# Supplementary Note: Sequential Side-Chain Replacements in a Two-Helix Minibinder

The target is the chemotaxis phosphatase CheX-like domain-containing protein from bacterium ADurb.Bin236.

Target sequence: MNNENDINHTTEKLREVQAEFVNPFLSAVGYALKTMGRASANKGMVALERANTFRGDAQILLRVDGTIKGFVILEMPEALARKFVSIFLFGLPIKELDTMARNSLEEFSIRISEMARRQLIDRGYLASVSSFVNFKKPLHFSGDKQFIVVPIDTEHGDFKVFFNVMKAELMDQASVN

Starting binder sequence: KKKGKSKEERKKELLKELAELLKEYEELVEEYGEVYEANGGSDDSEEANELLEEINEVADELQEVVEELQE

The complexes of target and binder are computational models, and every binding outcome below is a prediction derived from them, not a measurement.

## Candidate 1: G41S and N56E

As a variant of the running best, here the starting design, the G41S and N56E pair is predicted to be a weaker binder of the target, so neither replacement is kept. Binder G41, in the loop between the helices, hydrogen-bonds through its backbone to target S27; S41 uses its side chain instead. On helix 2, N56 rests against target R38, and E56 forms a salt bridge with it. Both new contacts look reasonable, so they do not explain the loss, and the pair cannot be separated.

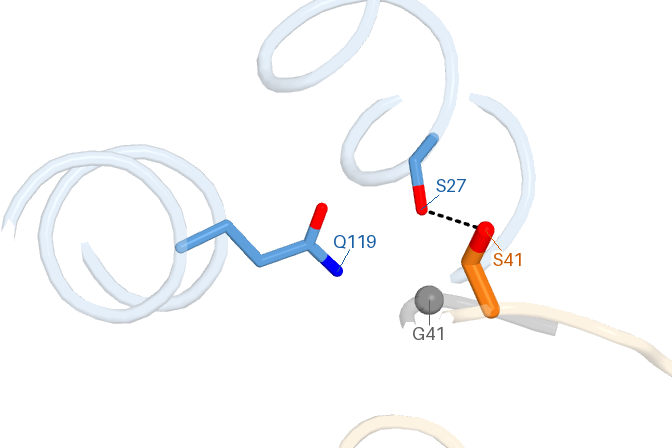
Close-up of G41S with target residues S27 and Q119; the old side chain is gray, the new one orange and the target's residues blue. Here and below, any dashes link polar atoms that lie close in one sampled model; the text follows the consensus of the predictions, so the two can differ.

## Candidate 2: E37S

E37S is likely a wash, and the running best stands. On helix 1 of the binder, E37 pairs with target R118 but also lies beside target D122, which carries the same negative charge. S37 gives up both interactions and settles against target M115. A plausible reading is that losing the attraction to R118 is offset by losing the repulsion from D122.

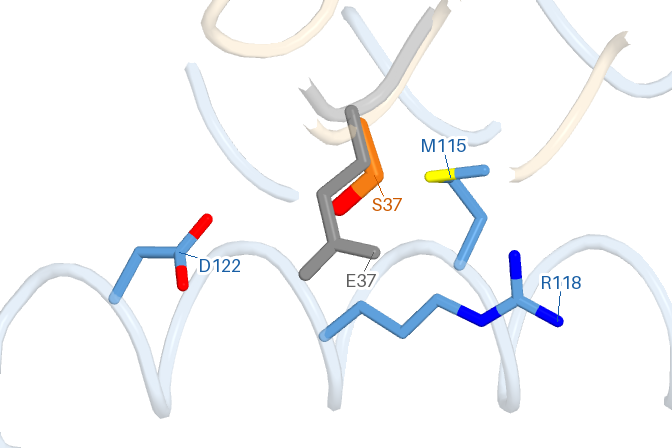
Close-up of E37S with target residues M115, R118 and D122.

## Candidate 3: A59M

Per the model, A59M probably boosts affinity for the target, and it is carried forward into the running best. Binder A59, on helix 2, is a small side chain that touches only target F90. M59 keeps that contact and extends to M36 and R38 of the target. The likely benefit is size: a longer nonpolar side chain covers more of the surface. The model does lose contact between binder Y25 and F90.

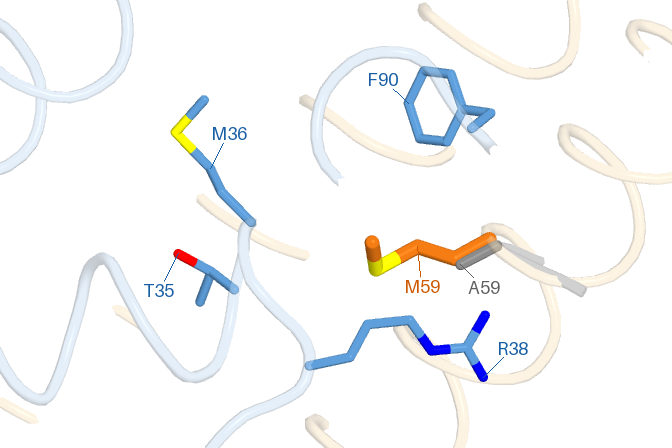
Close-up of A59M with target residues T35, M36, R38 and F90.

## Candidate 4: Y25Q and D60M

The effect of Y25Q with D60M on target engagement is predicted to be reduced relative to the running best, and both replacements are dropped. On helix 1, the side chain of binder Y25 hydrogen-bonds to the backbone of target T35 and to R111; Q25 only grazes T35 and F90. On helix 2, D60 has a salt bridge with target R38, whereas M60 merely lies against it. The salt bridge between binder E26 and target R111 also disappears. Lost polar and charged pairing probably contributes, though the two changes cannot be weighed separately.

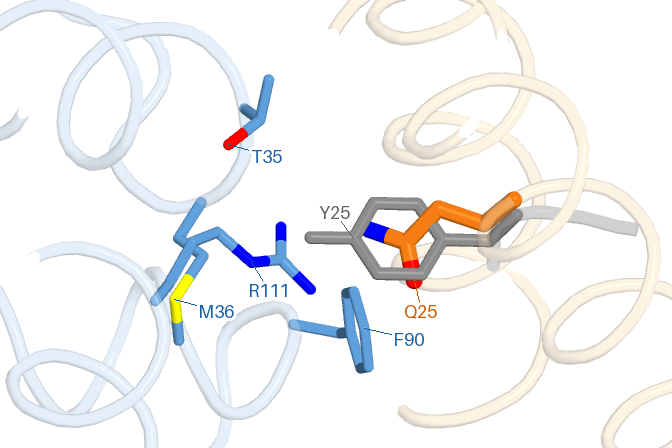
Close-up of Y25Q with target residues T35, M36, F90 and R111.

## Candidate 5: L22E and G41A

The takeaway for L22E with G41A: predicted binding deteriorates, and the running best is unchanged. Binder L22, on helix 1, lies against target F90, while E22 has only marginal contact there. In the loop, A41 no longer makes the backbone hydrogen bond to target S27 that G41 provides. A charged side chain is a poor partner for an aromatic ring in a nonpolar patch, which may account for part of the loss; the share due to G41A is unknown.

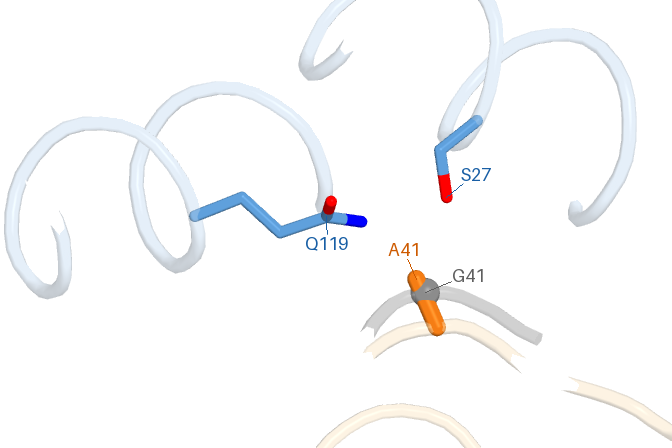
Close-up of G41A with target residues S27 and Q119.

## Candidate 6: E34S

As a variant of the running best, E34S is predicted to be an equally effective binder of the target; it is not adopted. Binder E34, on helix 1, is only at the fringe of target R118, and S34 has no lasting contact with the target. With so little interaction to lose, a neutral result is unsurprising.

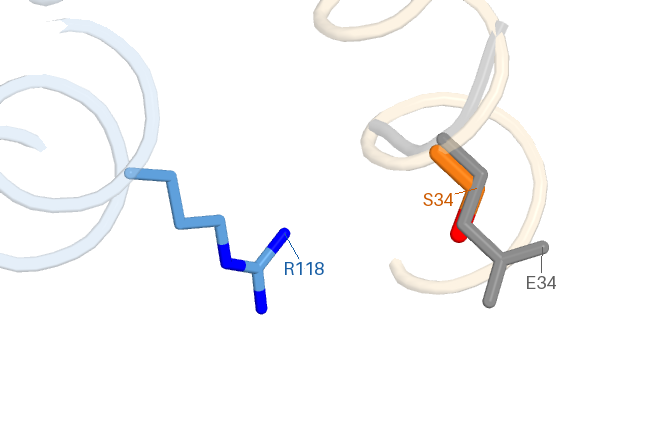
Close-up of E34S with target residue R118.

## Candidate 7: I55T

I55T is likely a wash, and I55 is retained. This helix 2 residue of the binder just brushes target T35, and T55 does not hold even that. Nearby, Y25 and V66 of the binder gain contact with target F90, while M59 trades target M36 for T35. The position appears too peripheral for the exchange to matter much.

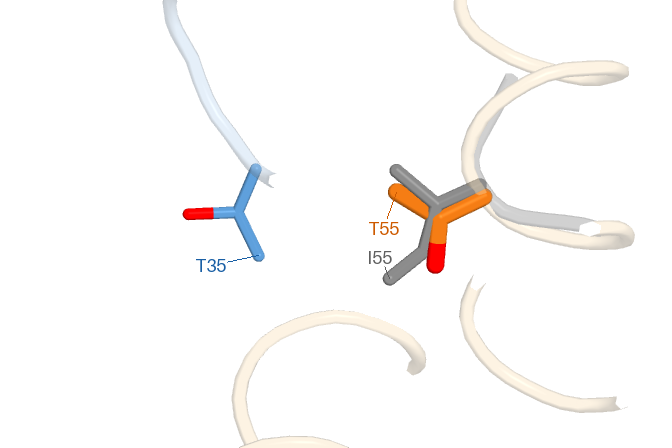
Close-up of I55T with target residue T35.

## Candidate 8: Q70R

Per the model, Q70R probably does not alter affinity for the target, and the running best stays in place. Binder Q70, near the end of helix 2, rests on target L92. R70 keeps that contact and adds target P93. Neither neighbor offers a charge to pair with arginine, so the added length probably buys little.

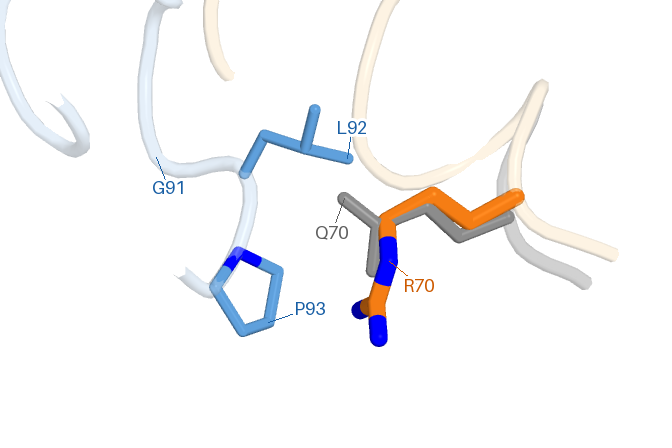
Close-up of Q70R with target residues G91, L92 and P93.

## Candidate 9: E37N and Q70L

The effect of E37N with Q70L on target engagement is predicted to be comparable to the running best, and neither replacement is carried forward. N37, on helix 1, exchanges the salt bridge with target R118 for hydrogen bonds to target Q119 and D122, and it also touches M115. On helix 2, L70 rests on target L92 just as Q70 does. At position 37, polar contacts seem to stand in adequately for the charged pair, which comes with an unfavorable neighbor in D122.

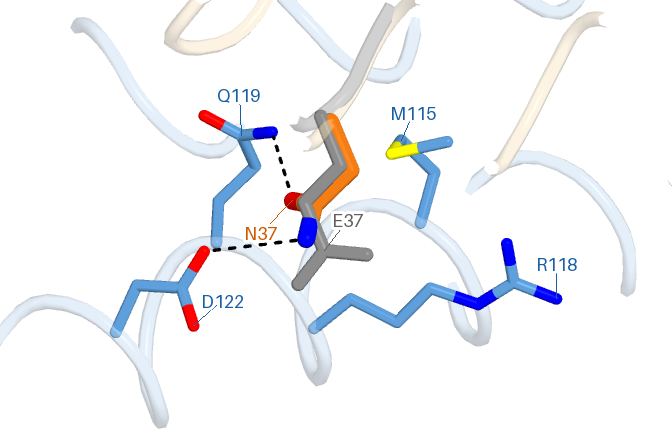
Close-up of E37N with target residues M115, R118, Q119 and D122.

## Candidate 10: V29L and D43N

The takeaway for V29L with D43N: predicted binding deteriorates, and both original residues stay. L29, on helix 1, keeps the contacts of V29 with target Y31 and T35. In the loop, D43 forms a salt bridge with target K34; N43 still touches K34 but, being uncharged, cannot form that bridge. Binder Y25 also loses its hydrogen bond to target R111. The missing charge at position 43 is a reasonable suspect, but the pairing with V29L leaves this unproven.

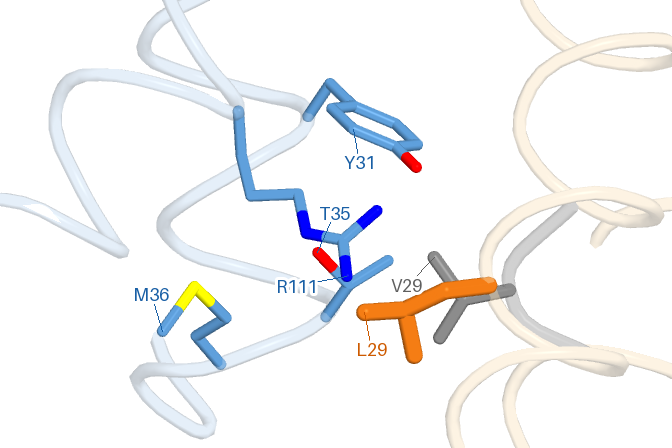
Close-up of V29L with target residues Y31, T35, M36 and R111.

## Candidate 11: Y36I and E37L

As a variant of the running best, the Y36I and E37L pair is predicted to be a stronger binder of the target, and both replacements are carried forward with A59M. On helix 1, Y36 hydrogen-bonds to the backbone of target S27 and lies against S27, Y31 and M115; I36 keeps only M115. L37 gives up the salt bridge with target R118 but contacts M115, R118 and Q119, and no longer places a negative charge beside D122. Binder E34 now takes up a salt bridge with R118. The gain may come from more nonpolar contact around M115, but it belongs to the pair, not to either residue alone.

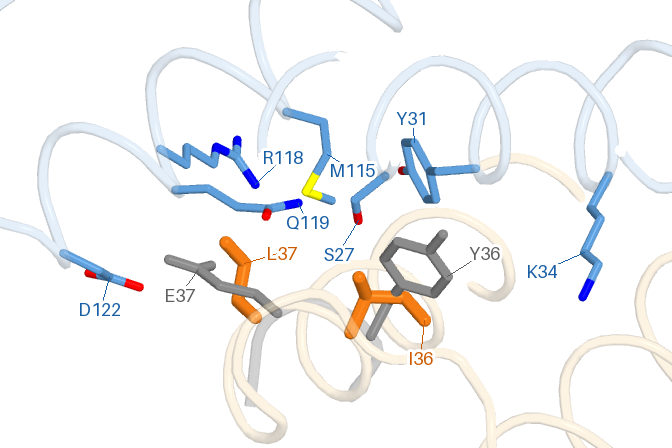
Close-up of Y36I and E37L with target residues S27, Y31, K34, M115, R118, Q119 and D122.

## Candidate 12: V29I

V29I is likely a wash, and V29 remains. On helix 1 of the binder, I29 keeps the backbone hydrogen bond to target Y31 and the contacts with Y31 and T35, and it also reaches R111. Meanwhile, binder Y25 loses its hydrogen bond to R111. The two side chains are so similar in size and character that a neutral result is plausible.

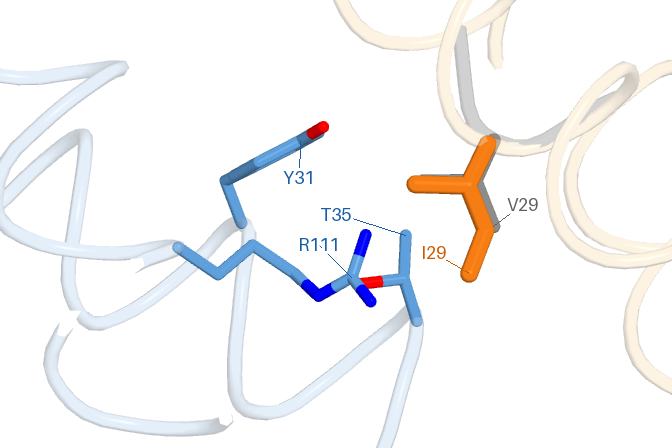
Close-up of V29I with target residues Y31, T35 and R111.

## Candidate 13: N56E and M59I

Per the model, N56E with M59I probably does not alter affinity for the target, so the running best is kept. On helix 2, E56 retains the backbone hydrogen bond to target R38 and adds a salt bridge. I59 still touches R38 and F90 of the target but no longer reaches M36. The added charge pairing may offset the shorter nonpolar side chain, though the pair cannot show this directly.

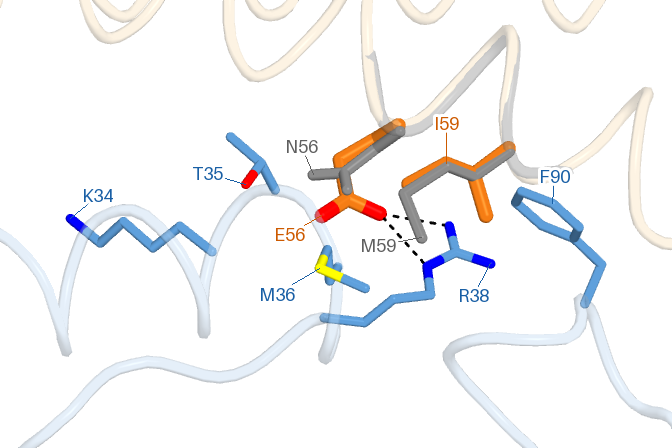
Close-up of N56E and M59I with target residues K34, T35, M36, R38 and F90.

## Candidate 14: E34Y and I36K

The effect of E34Y with I36K on target engagement is predicted to be greatly reduced relative to the running best, and both are discarded. On helix 1, Y34 swaps the salt bridge with target R118 for contact with Q119, while K36 leaves M115 and only skims S27. The modeled binder also shifts on the target, and Y25 loses its hydrogen bonds to T35 and R111. Placing a positive charge where a nonpolar side chain met M115 is a likely contributor, but E34Y may share the blame.

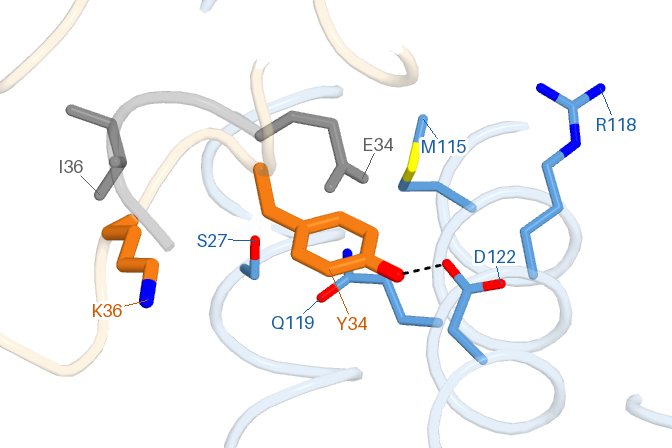
Close-up of E34Y and I36K, with the old binder laid onto the new pose, and target residues S27, M115, R118, Q119 and D122.

## Candidate 15: G33I and Q63I

The takeaway for G33I with Q63I: predicted binding deteriorates sharply, and neither replacement is kept. Binder G33, on helix 1, sits at the edge of target Y31 and M115; I33 gains firm contact with M115. On helix 2, I63 rests on target F90 as Q63 does. Elsewhere, Y25 loses its hydrogen bond to target R111, and V29 its backbone hydrogen bond to Y31. The bulk added at a glycine next to the target may disturb the fit of helix 1, but the contacts do not settle the matter.

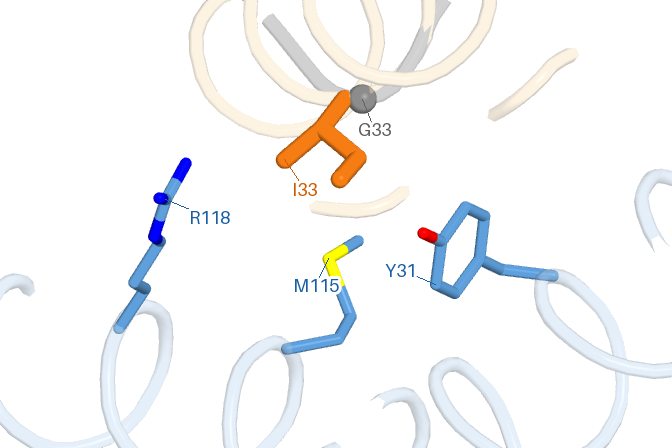
Close-up of G33I with target residues Y31, M115 and R118.

## Candidate 16: E26I and L62K

As a variant of the running best, the E26I and L62K pair is predicted to be a weaker binder of the target, and it is rejected. Binder E26, on helix 1, has a salt bridge with target R111 despite lying near the like-charged E107; I26 makes no stable contact. On helix 2, K62 still touches target F90, but binder I36 and M59 lose contact with M115 and F90 respectively. Loss of the charge pair with R111 is one probable cause, with the contribution of L62K unresolved.

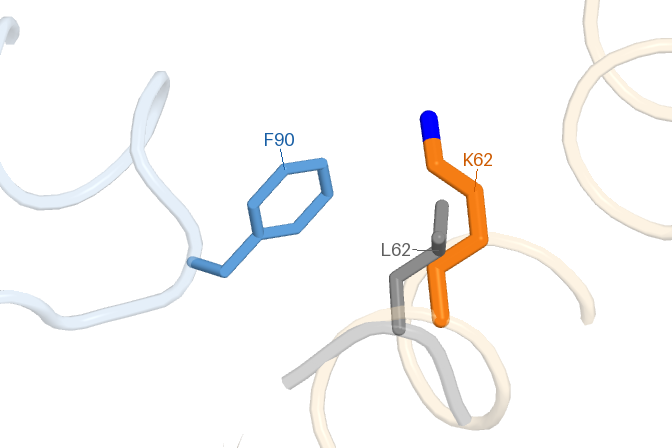
Close-up of L62K with target residue F90.

## Candidate 17: I36A and L37I

I36A with L37I is likely a setback, and I36 and L37 both stay. On helix 1, A36 is too short to hold the contact with target M115. I37 keeps M115 and R118 but loses Q119, and the salt bridge between binder E34 and target R118 is gone. Reduced nonpolar coverage at position 36 fits the outcome, although L37I could also contribute.

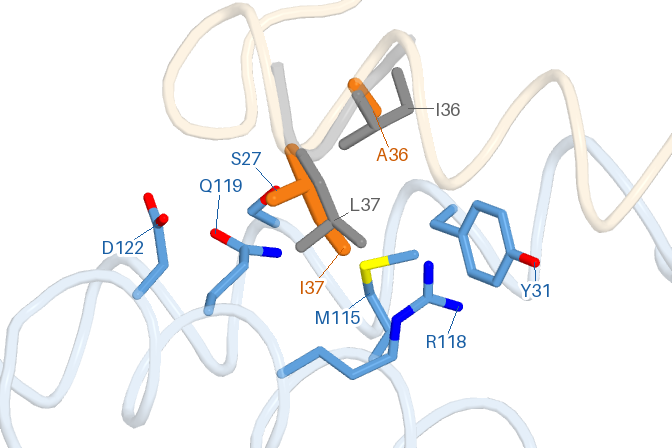
Close-up of I36A and L37I with target residues S27, Y31, M115, R118, Q119 and D122.

## Candidate 18: L62F

Per the model, L62F probably lowers affinity for the target, and L62 is retained. F62, on helix 2, still rests on target F90, so the direct contact offers no explanation. Around it, however, binder L22 and V66 lose their contacts with F90, and I36 loses M115. The bulkier aromatic ring may crowd its neighbors.

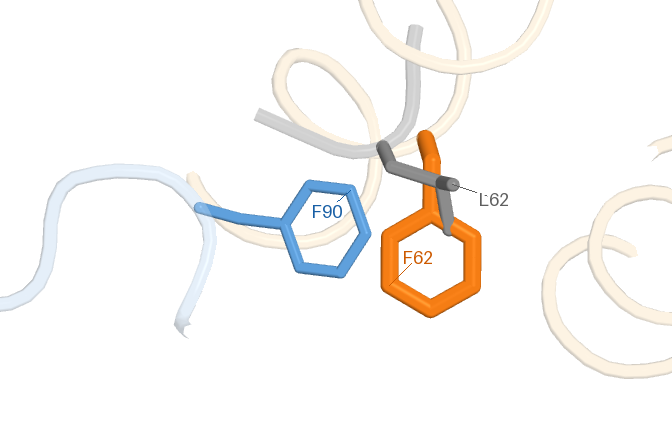
Close-up of L62F with target residue F90.

## Overall Best Design

The best design combines A59M, Y36I and E37L, and is predicted to bind better than the starting design.

Final binder sequence: KKKGKSKEERKKELLKELAELLKEYEELVEEYGEVILANGGSDDSEEANELLEEINEVMDELQEVVEELQE

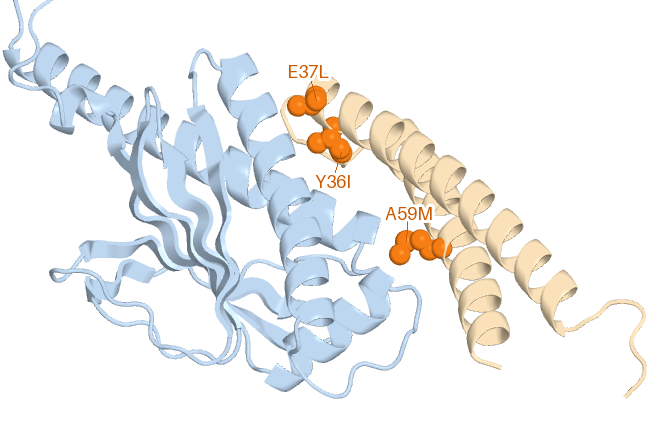
The whole final complex, with the target in pale blue, the binder in pale orange and the side chains that differ from the start as orange spheres.

## What This Target Wants from a Binder

The predictions favor a nonpolar patch around target F90, bordered by charged and polar pairs. Binder L22, M59, L62 and V66 cover F90. Methionine at 59 is the clearest gain, since A59M was tested alone. Leucine at 62 is preferred to phenylalanine, so more bulk is not always better. Glutamate at 22 is best avoided, though it was tried only alongside G41A.

Around target M115, the predictions favor isoleucine at 36 with leucine at 37. Lysine or alanine at 36 appeared only in weaker pairs, so the case against them is suggestive. Position 37 tolerates serine, and asparagine in a neutral pair.

At the border, the models support keeping Y25 for T35 and R111, E26 for R111, D43 for K34 and D60 for R38. Each was replaced only in company, so their individual worth remains uncertain. The same doubt applies to loop residue G41, where serine and alanine both came in weaker pairs, and to G33, where added bulk is a risk.

Positions 55 and 70 look permissive, and 29 accepts isoleucine. Effort is better spent on fitting nonpolar side chains to F90 and M115 while preserving the surrounding charge pairs.